# Substitutions in a nanobody directed at a PE family protein

Target, a PE family protein from Umezawaea (possibly one domain of it): MSIDNADPVAVLRTAVQVASAPLFRLNDQPSRRPSPVVGEAVNRALGAFVATARPVQAQLAALISADPLGPVATAVNHVRLAFGHFGTDEDRLDAACAELDAARKALDGQEAEDLPNLHPPIRG

Starting nanobody (VHH): QVQLQESGGGLVQPGGSLTLSCAASGYWSSIFIIGWFRQAPGKENEGVAAIFLGNGVTTYADSVKGRFTISRDNAKDTVYLRMNSLKPEDTAIYYCASSLSSVSVSRRDFYWGQGTQVTVSS

The site spans the target's Asp67–Gly70 loop, the helical stretch from Pro71 to Leu81, a helical patch around Ala102 and the C-terminal tail. The binder surrounds target Leu69 with Ile33, Phe37, Ala50 and Phe110, and lays its Phe32 and Phe52 against the adjoining helix. Numbering is sequential along each chain rather than by an antibody scheme, and substituted residues always belong to the binder.

All structures and effects on binding are computational predictions, not measurements. Each trial is compared with the reference, the best design up to that point.

## Trial 1: Ser57 and Asp103

Serine in place of Val57, with aspartate in place of Val103, is predicted to weaken binding greatly. Val57 only grazes target Asn77 and Arg80, whereas Val103 rests against target Ala102 and Lys105. The variant cannot be placed reliably, perhaps because a carboxylate suits that nonpolar contact poorly, although neither substitution is isolated.

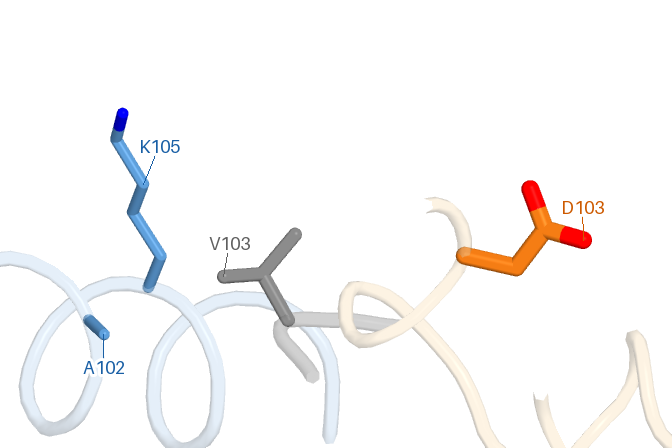
Aspartate in place of Val103, overlaid on the reference pose near target Ala102 and Lys105, with the old side chain gray, the new one orange and target residues blue. Here and below, any dashes link polar atoms that lie close in one sampled model; the text follows the consensus of the predictions, so the two can differ.

## Trial 2: Leu108 and Thr110

With leucine in place of Arg108 and threonine in place of Phe110, the design ranks far lower. In the reference, Arg108 forms a salt bridge with target Glu113, and Phe110 helps enclose target Leu69. Losing the charge, the ring or both may explain why no dependable pose emerges.

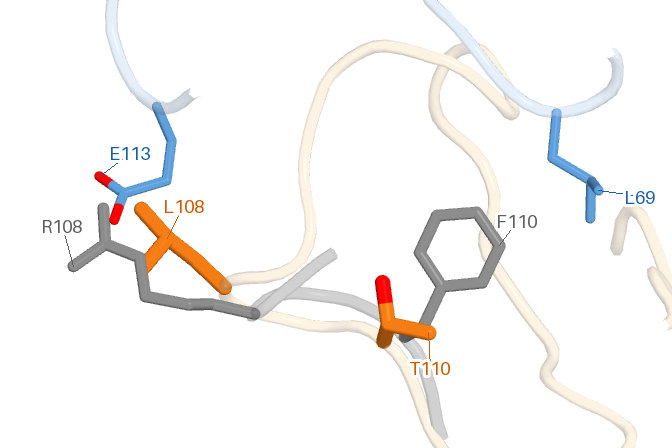
Leucine in place of Arg108 and threonine in place of Phe110, overlaid on the reference pose near target Leu69 and Glu113.

## Trial 3: Thr52 and Lys108

Threonine in place of Phe52, with lysine in place of Arg108, underperforms badly in silico. Phe52, in CDR2, covers target Ala73, Thr74 and Asn77, a surface probably too broad for threonine. Lysine keeps the charge that pairs with target Glu113, but the variant's pose is too uncertain to interpret.

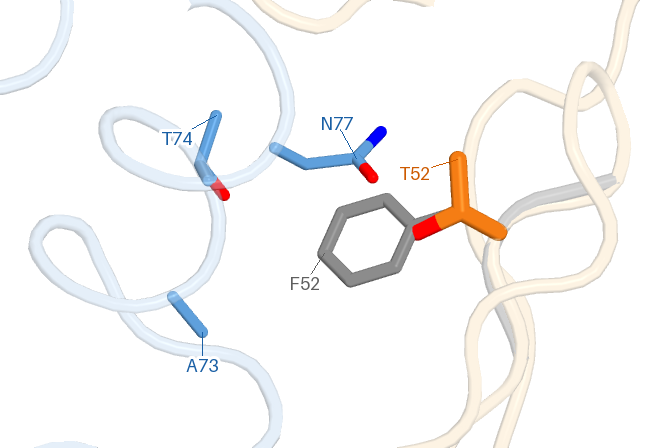
Threonine in place of Phe52, overlaid on the reference pose near target Ala73, Thr74 and Asn77.

## Trial 4: Leu50 and Leu102

Leucine in place of both Ala50 and Ser102 is predicted to be strongly deleterious. Ala50 touches target Leu69, and the Ser102 backbone hydrogen-bonds to target His78. No reliable complex results: Leu50 may crowd the target loop, or Leu102 may suit its polar surroundings poorly.

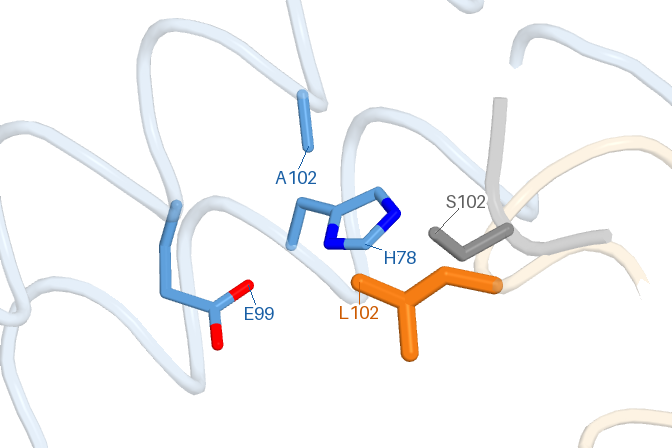
Leucine in place of Ser102, overlaid on the reference pose near target His78, Glu99 and Ala102.

## Trial 5: Arg102 and Lys108

Arginine in place of Ser102, with lysine in place of Arg108, is predicted to strengthen binding, and both enter the reference. Arg102 keeps the backbone hydrogen bond, lies against target His78 and adds a salt bridge to target Glu99. Lys108 loses the bridge to target Glu113 and finds no stable partner, so the gain plausibly comes from Arg102, though it is not tested alone.

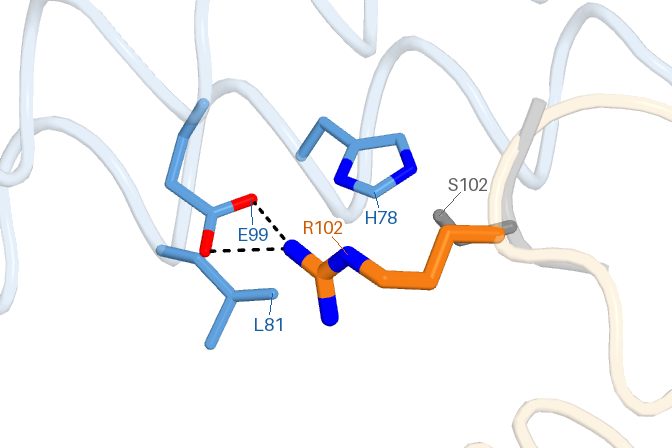
Arginine in place of Ser102, with target His78, Leu81 and Glu99.

## Trial 6: Ala33

Alanine in place of Ile33 outperforms the reference in silico and is carried forward. This CDR1 position still touches target Leu69, but the pose shifts, bringing binder Ala50 against target Pro68 and binder Phe52 against target Leu69. The smaller side chain may let the target loop settle closer to CDR2.

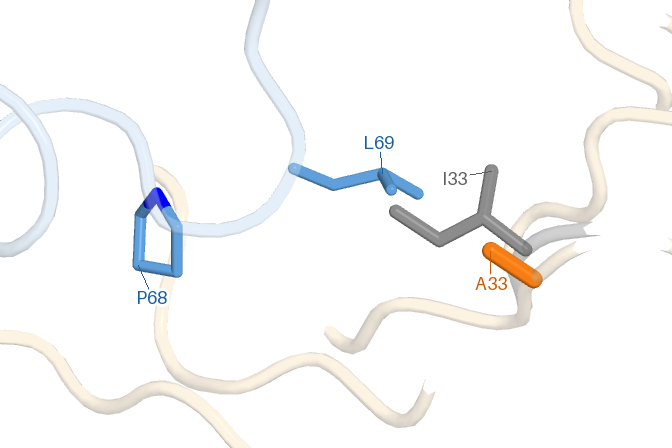
Alanine in place of Ile33, with target Pro68 and Leu69.

## Trial 7: Asp52 and Trp107

The variant with aspartate in place of Phe52 and tryptophan in place of Arg107 is predicted to bind far worse. Its placement is unresolved. It puts a charge where the ring meets target Leu69 and the helix, and removes the salt-bridge partner of target Asp67; either could be costly.

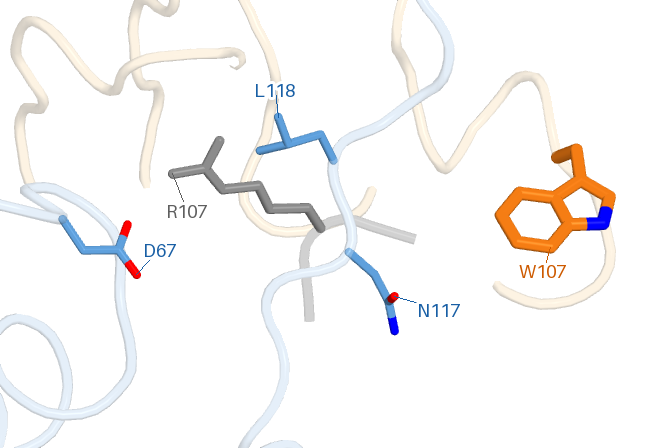
Tryptophan in place of Arg107, overlaid on the reference pose near target Asp67, Asn117 and Leu118.

## Trial 8: Ser105 and Tyr110

Serine in place of Val105, with tyrosine in place of Phe110, ranks far lower. Val105 fits against target Gly70, Pro71 and Thr74, and Phe110 against target Leu69. Both substitutions bring hydroxyls to largely nonpolar contacts, and the cost of burying them may explain the lack of a convincing pose.

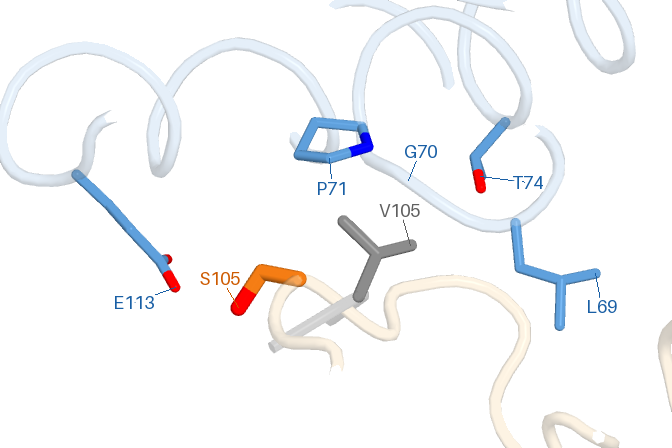
Serine in place of Val105, with target Leu69, Gly70, Pro71 and Thr74.

## Trial 9: Ala52

Alanine in place of Phe52 is predicted to weaken binding sharply. Without the ring that spans target Leu69, Ala73, Thr74 and Asn77, the nanobody has no well-defined placement. This lone substitution suggests that packing across loop and helix is central to the interface.

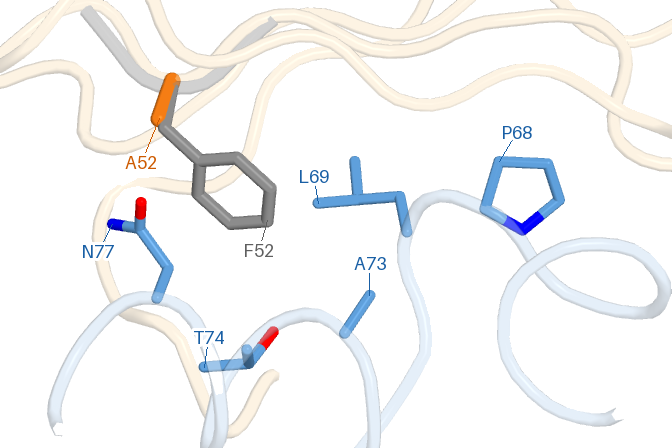
Alanine in place of Phe52, overlaid on the reference pose near target Leu69, Ala73, Thr74 and Asn77.

## Trial 10: Ile59 and Tyr102

Isoleucine in place of Thr59, with tyrosine in place of Arg102, underperforms by a wide margin in silico. Thr59 contacts target Ile64 and Pro68 and hydrogen-bonds to the latter's backbone. Isoleucine has no hydroxyl, and tyrosine cannot form a salt bridge with target Glu99, which may be why the pose becomes uncertain.

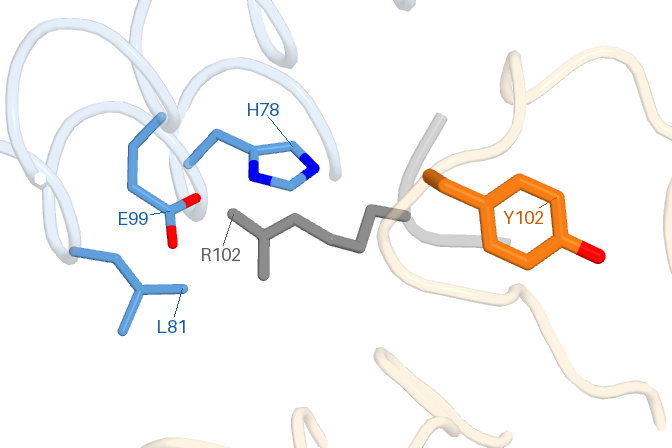
Tyrosine in place of Arg102, with target His78, Leu81 and Glu99.

## Trial 11: Ile57

Isoleucine in place of Val57 is predicted to be deleterious. Valine now rests on target Arg80, whereas isoleucine only brushes target Asn77 and Arg80. Extra bulk on a β-branched side chain apparently does not improve the fit.

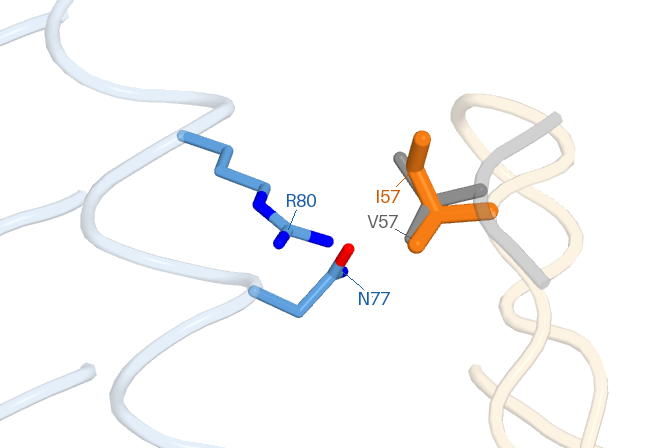
Isoleucine in place of Val57, with target Asn77 and Arg80.

## Trial 12: Gln32 and His102

With glutamine in place of Phe32 and histidine in place of Arg102, the nanobody is predicted to bind much worse. Gln32 trades packing against target Thr74 and His78 for a hydrogen bond to the latter. His102 holds neither target His78 nor Glu99, and binder Val103 leaves target Ala102 and Lys105, suggesting that this part of CDR3 loosens.

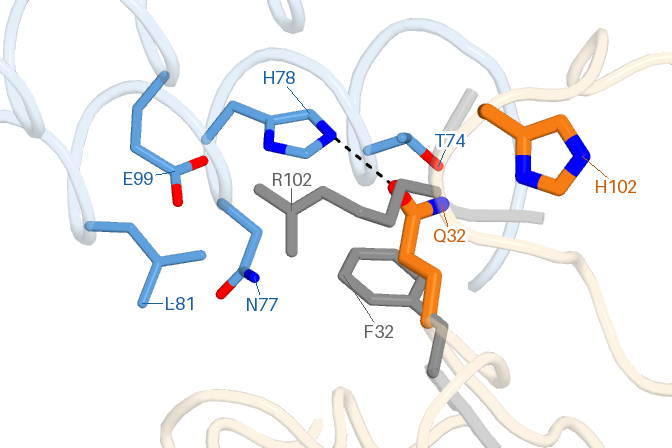
Glutamine in place of Phe32 and histidine in place of Arg102, with target Thr74, His78 and Glu99.

## Trial 13: Leu105

Leucine in place of Val105 ranks lower. Both side chains meet target Gly70, Pro71 and Thr74, so the contacts do not explain the difference.

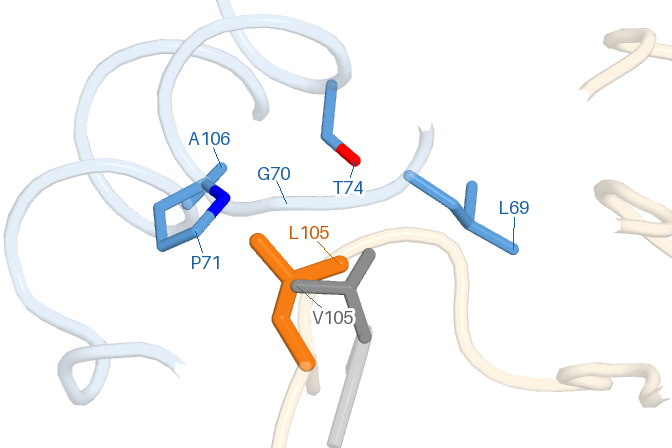
Leucine in place of Val105, with target Gly70, Pro71 and Thr74.

## Trial 14: Ile103 and Pro107

Isoleucine in place of Val103, with proline in place of Arg107, is predicted to be highly deleterious. Isoleucine adds bulk beside target Ala102 and Lys105, while proline removes the charge facing target Asp67 and may distort CDR3. With no trustworthy pose, their effects cannot be separated.

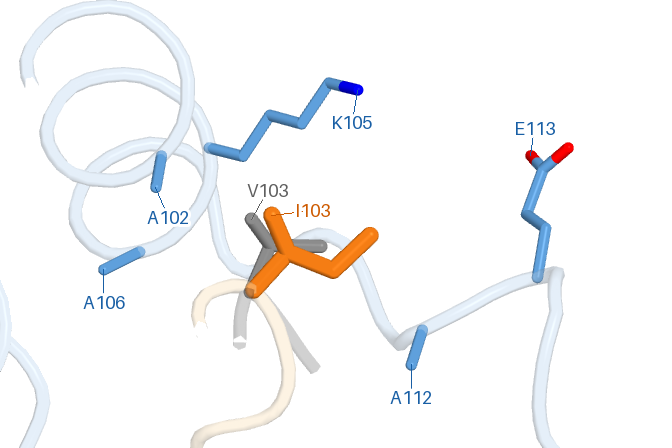
Isoleucine in place of Val103, with target Ala102, Lys105 and Ala106.

## Trial 15: Met34 and Met57

Methionine in place of both Ile34 and Val57 is predicted to be beneficial, and the pair joins the reference. Met57 extends the contact with target Arg80 to target Val76 and Asn77, perhaps because a flexible, unbranched chain can follow the helix. Position 34 still only skims target Leu69, and binder Ala33 loses its contact there. The contacts point to Met57, but Met34 may contribute.

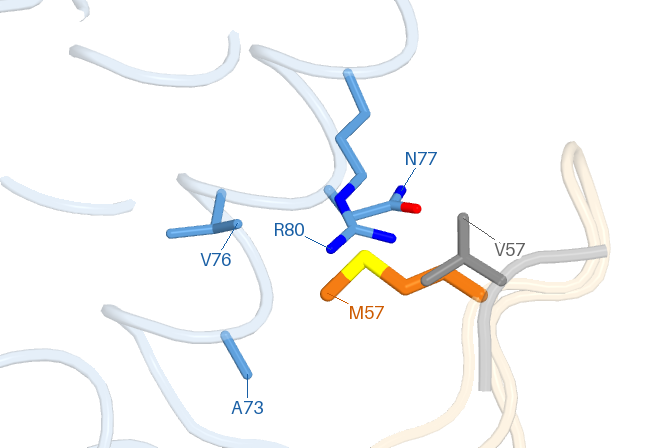
Methionine in place of Val57, with target Val76, Asn77 and Arg80.

## Trial 16: Tyr52

Tyrosine in place of Phe52 ranks far below the reference. Although only a hydroxyl is added, the complex is no longer reliably modelled. The surface formed by target Leu69, Ala73, Thr74 and Asn77 may offer that group neither room nor a suitable partner.

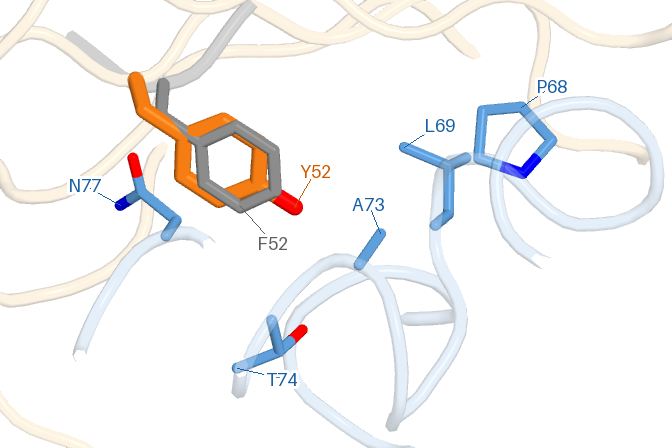
Tyrosine in place of Phe52, with target Leu69, Ala73, Thr74 and Asn77.

## Trial 17: Leu32 and Gln52

Leucine in place of Phe32, with glutamine in place of Phe52, is predicted to weaken binding severely. The two rings cover the target from Leu69 and Ala73 to His78, and without them no clear pose is found. Given the other results at position 52, glutamine alone could suffice, leaving the effect of Leu32 unknown.

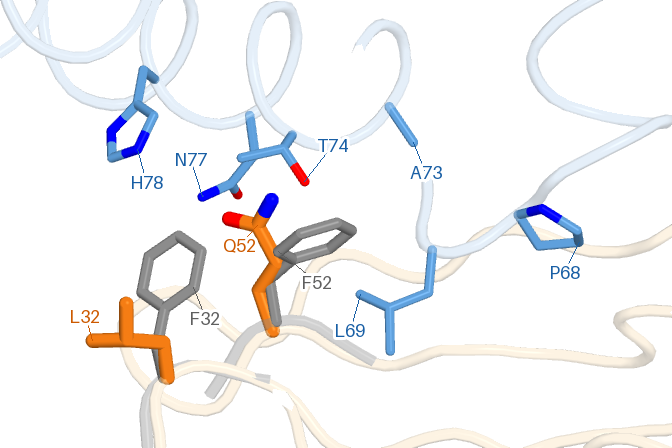
Leucine in place of Phe32 and glutamine in place of Phe52, overlaid on the reference pose near target Leu69, Thr74, Asn77 and His78.

## The resulting design

The best design comes from trial 15. It carries Ala33, Met34, Met57, Arg102 and Lys108, ranks far higher than the starting nanobody and has a confidently predicted interface.

Final sequence: QVQLQESGGGLVQPGGSLTLSCAASGYWSSIFAMGWFRQAPGKENEGVAAIFLGNGMTTYADSVKGRFTISRDNAKDTVYLRMNSLKPEDTAIYYCASSLSRVSVSRKDFYWGQGTQVTVSS

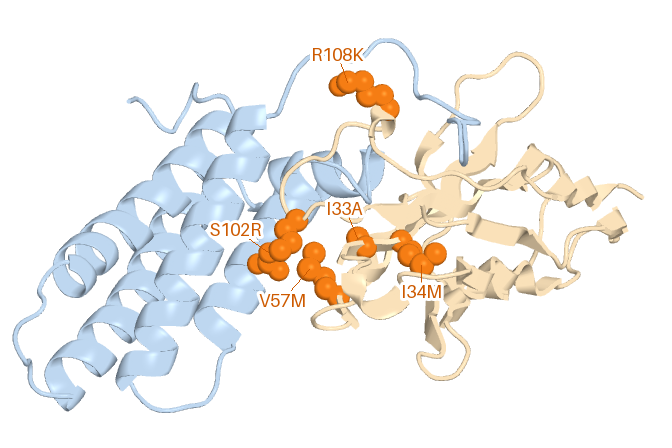
The final complex, with the target pale blue, the binder pale orange and side chains that differ from the start as orange spheres.

## What the target wants from a binder

The predictions favor a nonpolar enclosure for target Leu69, built from binder Phe37, Ala50, Phe52 and Phe110, with a small residue at nearby position 33. Phe52 is the clearest preference, since alanine and tyrosine each rank far lower on their own. Along the target helices, the favored binder has aromatic Phe32, flexible Met57 and compact valines at 103 and 105.

Around this core, the favored design pairs binder Arg102 with target Glu99 and binder Arg107 with target Asp67, while binder Thr59 hydrogen-bonds to the target loop. Support for these comes only from paired substitutions. Binder Asn55, Asp62 and Lys65 add hydrogen bonds, and its framework residues Asn45, Tyr95 and Trp112 meet the target tail, but all remain untested. A salt bridge from binder position 108 appears dispensable.

The predictions disfavor replacing the binder's Phe52, or placing isoleucine at 57 or leucine at 105. Less certainly, they also disfavor putting polar groups into the nonpolar contacts and removing the arginines at 102 and 107.